Biochemist: What surface of the target does this nanobody cover?

Structural biologist: It starts on a mostly helical patch of phage regulatory protein CII (CP76), from an unclassified Rhizobium. All structures and binding outcomes here come from computation, and none from measurement.

Biochemist: The target sequence is: MRLKSDHLRGISAEEVRTIKKATEAAYRLAGGVSVVTTRTRASISQLSKYASTNAENDETLIPLDIAVEVDRAAGSPIILTAYGEILGFQLVAAAPAEELEGAVTEADAHMIARKAMGLAEEIFSALEDNVIDALEKRTIIDKCHRLKRLVRDMVKRLGGA

The starting nanobody, numbered sequentially along its chain, is: EVQLVESGGGLVQPGGSLRLSCAASGRASEIEVMAWYRQAPGKGRELVAGIILSFYKKYADSVKGRFTISRDNAKNTLYLQMNSLRPEDTAVYYCAASLEVTEDTDLGNPGSYDYWGQGTLVTVSS

This is the structural model for those sequences.
């Protein structure tokens, strides 16, 4: 078993830190490691190591496939942009062949209905004993944020028409 | 616990340039999200440019290609290089910040920012 690297690296310690900070920020933007682990092949433990700046994890960086999945879940290519910065390149979003109309579909209506019902059920459940504890408060707030994001996305599509 | 102080505003002719600075203090080393907003008389605050960490950047369409946001983490200072200034860029420019990225971080939403500076006036006029 090889110990911590016994070869010179072509990537600096500061560059590794940049990748790891971008990785952690991408996890948070995506909803945290508990969400990310449901969207990737990685366990929470693996995800934690990818973002860890502890010296023992210096050579444990996020695999490319997982980085793509995380950036997609985050809705912004945070990790990929960090790689571009390190290499002296700037990412430019691919232009769509033409602007898409802000179409609203039956799927959008179903998704809004599901999320709104889930939030309402969570509130009703929390109020059964007329006290909302800290865990229930956090859960309700998280569901509010997710519904808010869904609504914002719909408004953006309609305003973009 | 975070204080933001803008500087570099002033009077400039159309086509001119200015560089704004925002010095962060207090818990400034913990800041992950920053932005420049502006407010023209009689209008609401609008995003000019935002930055996550030191590299992920977003610009309002009206300033793309003319303005550049950047950040020096060692100095805890946010910059806005403004080139090819126009009369419609006249506004009070505000520095905004939040300590950490969250699921709800949206650079274009003023509600994403917990800390705001007092602003610096930029006037573009002949």
């Amino acid at each position: 078993m090889r110990l911590k690297s016994d070869h010179l690296r072509g990537i600096s310690a500061e560059e590794v830190r940049t990748i790891k900070k971008a990785t952690e920020a991408a996890y948070r933007l995506a909803g945290g490691v508990s969400v990310v682990t449901t969207r990737t092949r990685a366990s929470i433990s693996q995800l934690s190591k990818y973002a860890s700046t502890n010296a023992e994890n210096d050579e444990t960086l996020i695999p490319l496939d997982i980085a793509v999945e995380v950036d997609r879940a985050a809705g912004s290519p945070i990790i990929l942009t960090a790689y571009g910065e390190i290499l002296g390149f700037q990412l430019v979003a691919a232009a769509p062949a033409e602007e898409l109309e802000g179409a609203v579909t039956e799927a959008d209506a179903h998704m809004i209905a599901r999320k709104a019902m889930g939030l309402a059920e969570e509130i009703f459940s929390a109020l059964e004993d007329n006290v909302i504890d800290a865990l229930e408060k956090r859960t309700i707030i998280d569901k509010c944020h997710r519904l808010k994001r869904l609504v914002r996305d719909m408004v953006k599509r309609l305003g973009g028409a | 616990e975070v204080q933001l102080v803008e500087s570099g505003g002033g009077l400039v002719q159309p086509g001119g340039s200015l560089r704004l600075s925002c010095a962060a203090s207090g818990r400034a080393s913990e800041i992950e999200v920053m932005a420049w907003y502006r407010q023209a008389p009689g209008k609401g605050r609008e995003l000019v440019a935002g930055i996550i960490l030191s590299f992920y950047k977003k610009y309002a369409d009206s300033v793309k290609g003319r303005f550049t946001i950047s950040r020096d983490n060692a100095k805890n200072t946010l910059y806005l290089q403004m080139n090819s200034l126009r009369p419609e860029d006249t506004a009070v420019y505000y520095c905004a910040a939040s300590l950490e990225v969250t699921e709800d971080t949206d650079l274009g939403n003023p509600g994403s920012y917990d800390y705001w500076g007092q602003g610096t006036l930029v006037t573009v006029s002949s």

How do they meet?

Structural biologist: The binder's CDR1 offers E32 for a salt bridge to target R28. In CDR2, L53 rests on target K21, F55 lies across target T18, A22, I78, T81, A82 and E85, and Y56 hydrogen-bonds to target S76. In CDR3, V101 covers target A25 and L29, while E103 makes a backbone hydrogen bond with target R28. The best design so far is the template for each swap.

Biochemist: What does N109S do in CDR3?

Structural biologist: N109 has no stable contact with the target, and the design ranks about the same, so the template stays. Serine finds no partner either, which probably explains the indifference.

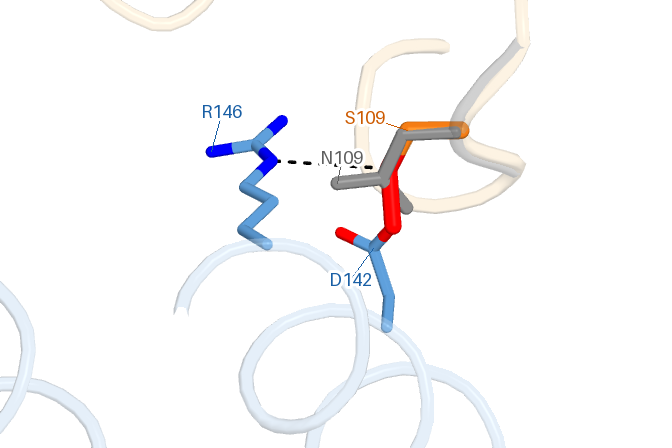
Binder swap N109S, with the old side chain gray, the new one orange, and target D142 and R146 blue. Here and below, any dashes link polar atoms that lie close in one sampled model; only those that persist from model to model count as bonds in the text.

Biochemist: And G108Y, next door?

Structural biologist: G108 also lacks a lasting contact. This design is predicted to bind better and becomes the template. The tyrosine has no steady partner, so the contacts don't explain the gain, though replacing glycine may stiffen the loop.

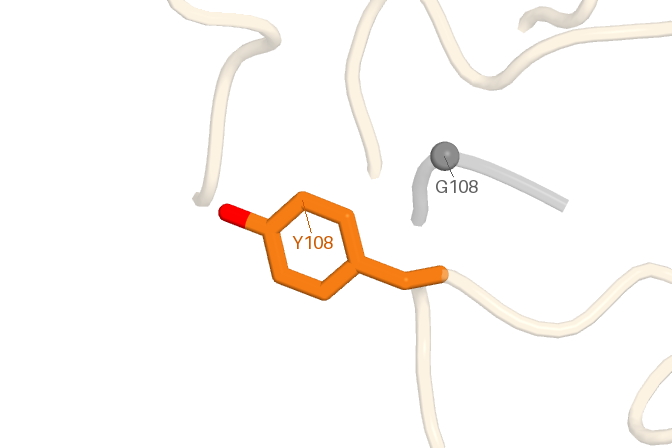
Binder swap G108Y, with no target residue close enough to draw.

Biochemist: With Y108 in place, what about N109D?

Structural biologist: N109 now grazes target H145. The predicted effect is neutral, and asparagine stays. Aspartate holds no contact, and although binder Y108 settles against target R149, that brings no evident net benefit.

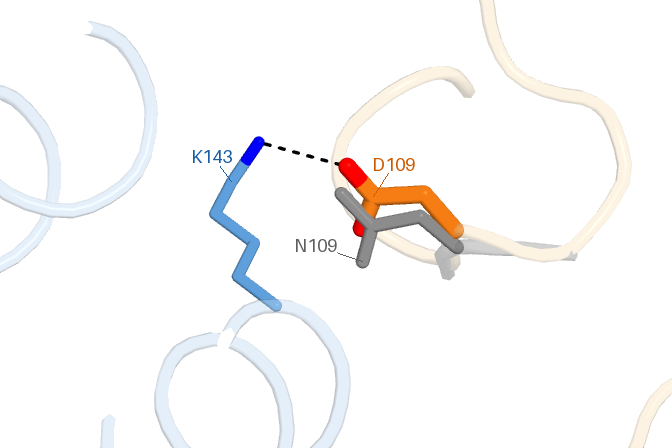
Binder swap N109D, shown with target K143.

Biochemist: How about E100K and Y108W together in CDR3?

Structural biologist: E100 only brushes target R28, and Y108 has no firm contact in the template. The pair gives a predicted gain, and both swaps carry forward. W108 lies against target R149, while K100 puts a positive charge near target R28. A broad aromatic ring suits arginine and like charges repel, so tryptophan is chemically the likelier contributor, but this design cannot separate them.

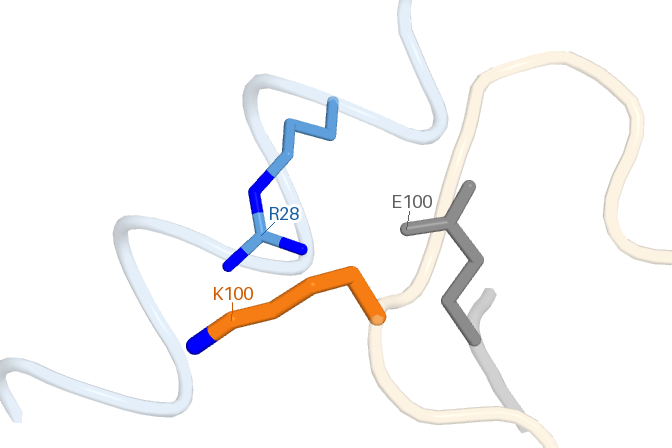
Binder swap E100K, shown with target R28.

Biochemist: What happens with N109R?

Structural biologist: In this template, N109 lightly touches target D142. The design ranks far worse and is dropped. It has no reliable pose from which to read contacts. Since serine and aspartate are tolerated in earlier templates, a long, positive side chain may be unwelcome near target R146 and R149.

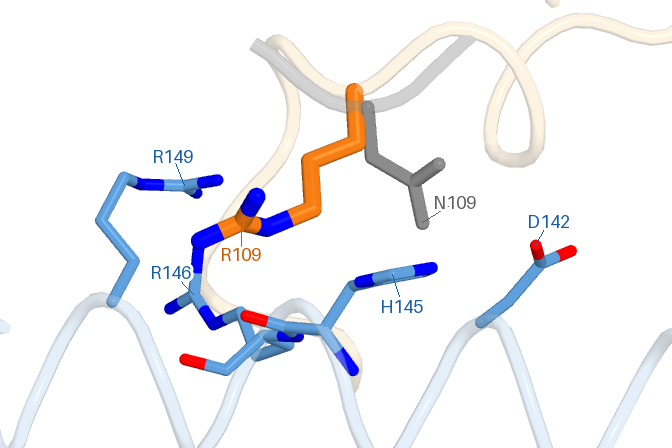
Binder swap N109R overlaid on the template's pose, with target D142, H145, R146 and R149.

Biochemist: And T105D, in the same loop?

Structural biologist: T105 skims target L29 and R146. The predicted loss is large, so threonine stays. The binder cannot be placed with confidence. Perhaps putting a charge beside the target's leucine costs more than the nearby arginine repays.

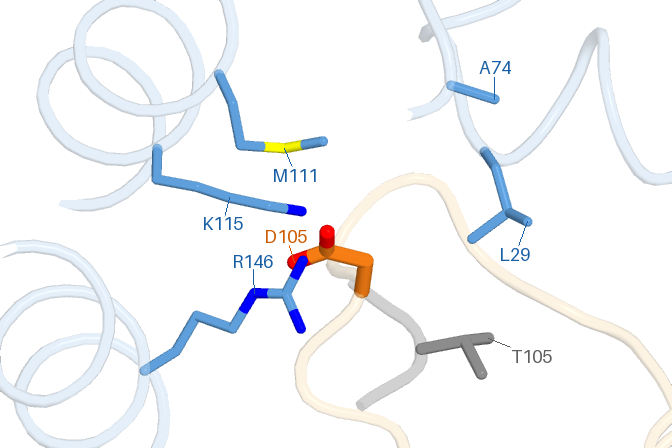
Binder swap T105D overlaid on the template's pose, with target L29, A74, M111, K115 and R146.

Biochemist: What does G111N do, farther along CDR3?

Structural biologist: G111 has a glancing contact with target D142. The ranking hardly moves, and the template is unchanged. Asparagine makes no lasting contact, suggesting there is room for it but little to gain.

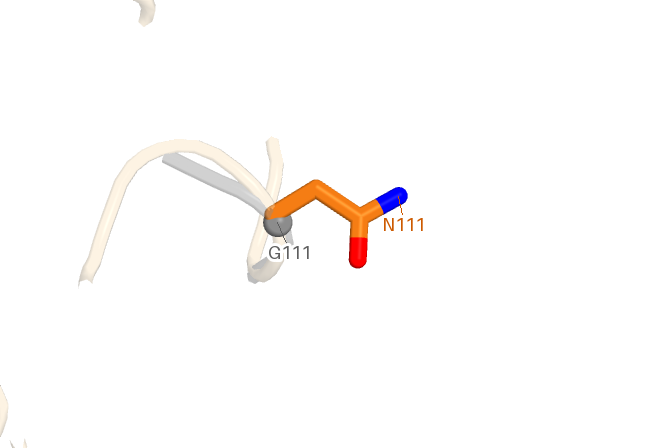
Binder swap G111N, with no target residue near enough to show.

Biochemist: What about D104G?

Structural biologist: D104, in CDR3, forms a salt bridge with target K143. The design is predicted to bind far better and becomes the template. Glycine only grazes target D142, H145 and R146, but its neighbours gain partners. Binder T102 hydrogen-bonds to target D142, and binder E103 forms salt bridges with target K115 and K143. Glycine probably lets the loop settle differently, trading one salt bridge for a larger network.

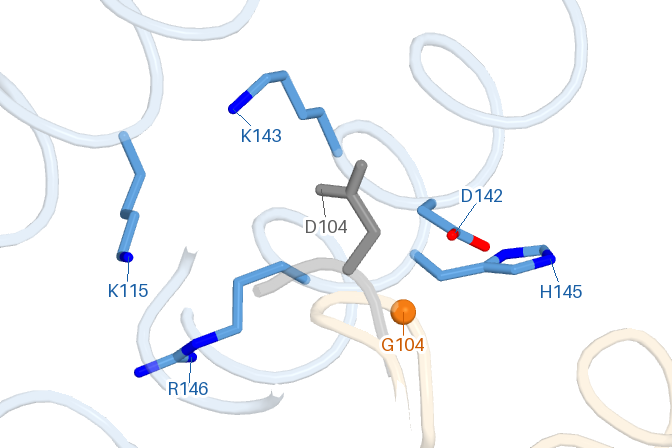
Binder swap D104G, shown with target K115, D142, K143, H145 and R146.

Biochemist: Suppose G104E is combined with G111N?

Structural biologist: G104 has those light contacts, and G111 now brushes target H145. The predicted effect is strongly negative, so both glycines stay. Neither new side chain engages the target. Binder T102 loses its hydrogen bond to target D142, and binder E103 loses target K143 and R146. G111N alone is neutral in the earlier template, which points to G104E. With either aspartate or glutamate there, the loop seems unable to seat as it does with glycine.

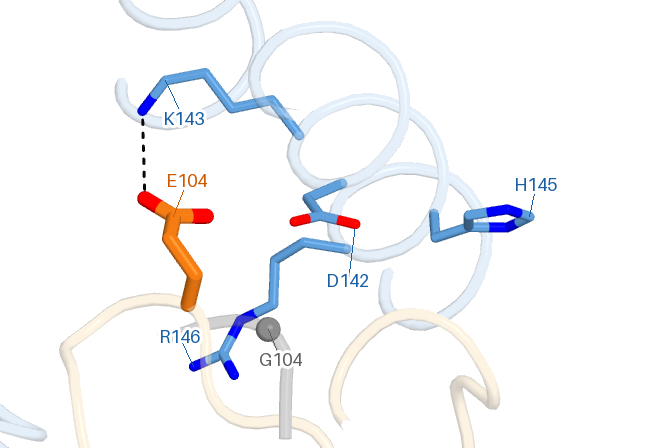
Binder swap G104E, shown with target D142, K143, H145 and R146.

Biochemist: How does V101Y fare?

Structural biologist: V101 nestles against target A25 and L29, with a backbone hydrogen bond to target R28. This design ranks far worse, and valine is kept. No dependable pose emerges, but tyrosine is probably too large for a spot so close to the target helix.

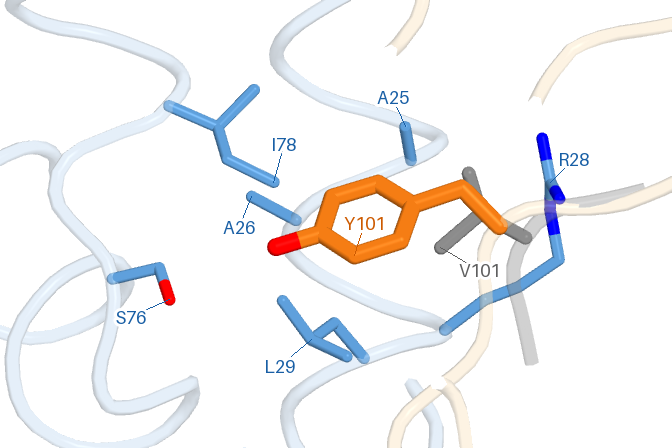
Binder swap V101Y overlaid on the template's pose, with target residues including A25, R28 and L29.

Biochemist: And E30D, over in CDR1?

Structural biologist: Binder E30 has no steady partner on the target. Predicted binding is essentially unchanged, and the template stays. Aspartate keeps the charge and likewise makes no contact, so the shortening probably goes unnoticed at the interface.

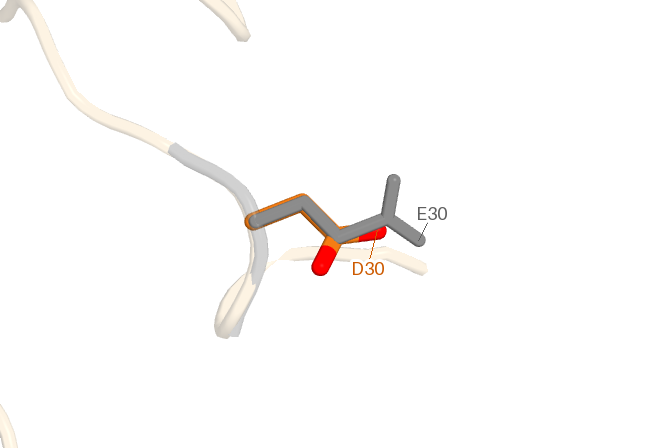
Binder swap E30D, with no target residue within drawing range.

Biochemist: What comes of F55N with T102L?

Structural biologist: F55 spans its broad patch, including target A22, I78 and A82, while T102 hydrogen-bonds to target D142. The result is a large predicted loss, and neither swap is kept. The pose is too uncertain to interpret. Asparagine would give up aromatic packing and leucine lacks threonine's hydroxyl, so either or both could be responsible.

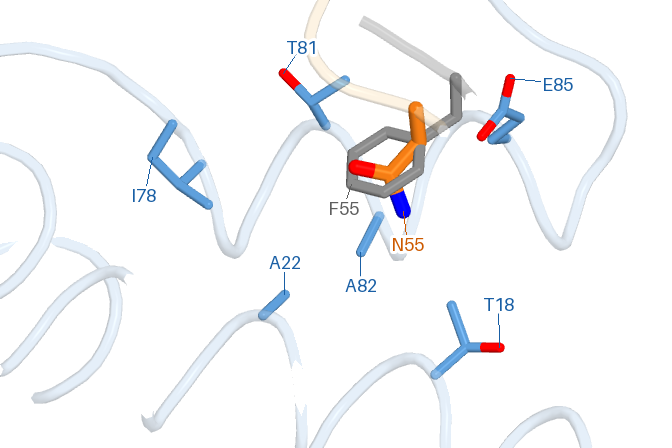
Binder swap F55N, shown with target T18, A22, I78, T81, A82 and E85.

Biochemist: What about D106Y in CDR3?

Structural biologist: D106 rests on target R149 and forms a salt bridge with target R152. The design is predicted to bind far worse, so aspartate stays. Tyrosine lies against both arginines, but the salt bridge is gone and the pose shifts. Binder F55 leaves target T18, binder T102 and E103 lose their hydrogen bonds to target D142 and R28, and binder K100 approaches the like charge of R28. The charge pair may anchor the whole arrangement.

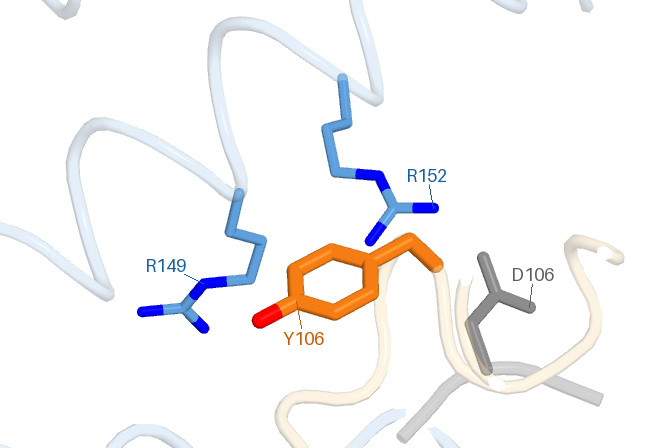
Binder swap D106Y, shown with target R149 and R152.

Biochemist: And Y56S together with V101L?

Structural biologist: Y56, in CDR2, covers target S76, P77, I78 and T81, and V101 still sits on target A25 and L29. The pair ranks far worse and is set aside, with no trustworthy pose. Serine may leave the patch uncovered, and leucine may crowd the valine's site, as tyrosine seems to. Their effects cannot be separated.

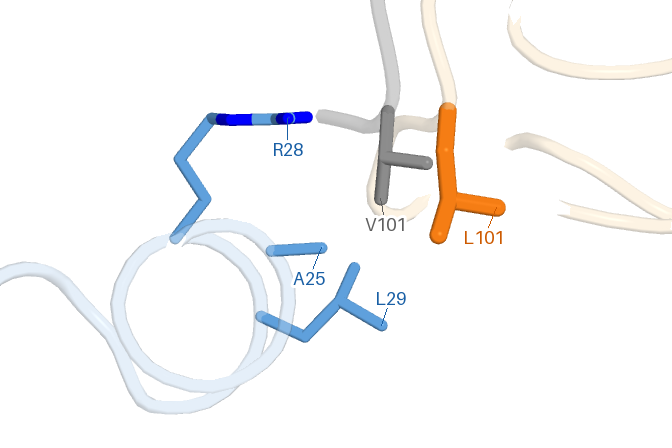
Binder swap V101L, shown with target A25, R28 and L29.

Biochemist: What does W108G do?

Structural biologist: W108 now leans on target R152. The predicted effect is strongly negative, and tryptophan stays. Glycine makes no stable contact, and new packing of binder T102 against target D142 does not compensate. The lost ring contact probably matters. Because tyrosine also outranks glycine earlier without a steady contact, loop flexibility may matter too.

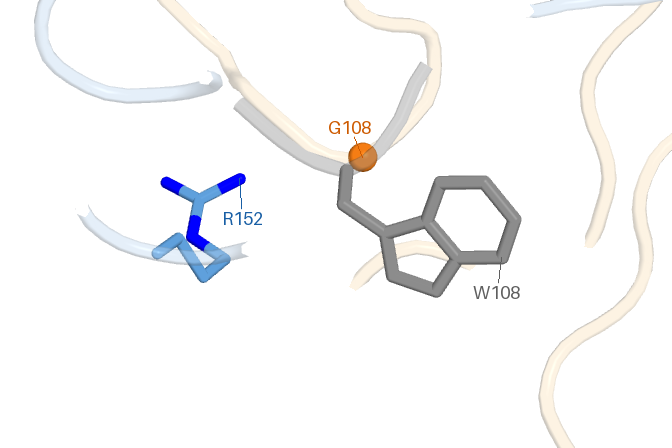
Binder swap W108G, shown with target R152.

Biochemist: Which design ranks best overall?

Structural biologist: The one carrying E100K, D104G and G108W, which is predicted to bind far better than the start and has a confidently modelled interface. Its sequence is: EVQLVESGGGLVQPGGSLRLSCAASGRASEIEVMAWYRQAPGKGRELVAGIILSFYKKYADSVKGRFTISRDNAKNTLYLQMNSLRPEDTAVYYCAASLKVTEGTDLWNPGSYDYWGQGTLVTVSS

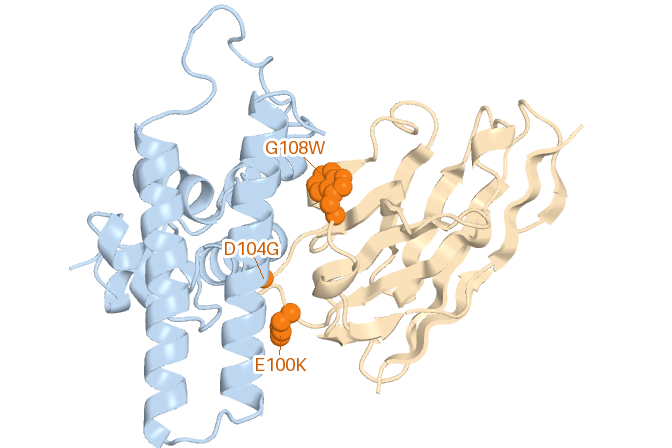
The final complex, with the target pale blue, the binder pale orange, and side chains that differ from the start as orange spheres.

Biochemist: So what does this target want from a binder?

Structural biologist: The predictions favor aromatic rings at binder F55 and Y56 over the patch around target I78, though each is changed only in a paired swap. They also favor compact, hydrophobic V101 against target A25 and L29.

The target's basic residues suit well-placed acids, pairing binder E32 with target R28, binder E103 with target K115 and K143, binder D106 with target R152, and binder D114 with target R138. Binder G104 appears to let T102 and E103 reach their partners, while binder position 108 prefers a large aromatic near the target's arginines. K100 has no demonstrated benefit of its own.

On the binder, the predictions argue against bulk at 101, acids at 104 or 105, tyrosine at 106, glycine at 108 and arginine at 109. Even on this basic surface, added negative charge is expected to help only where the loop can position it well.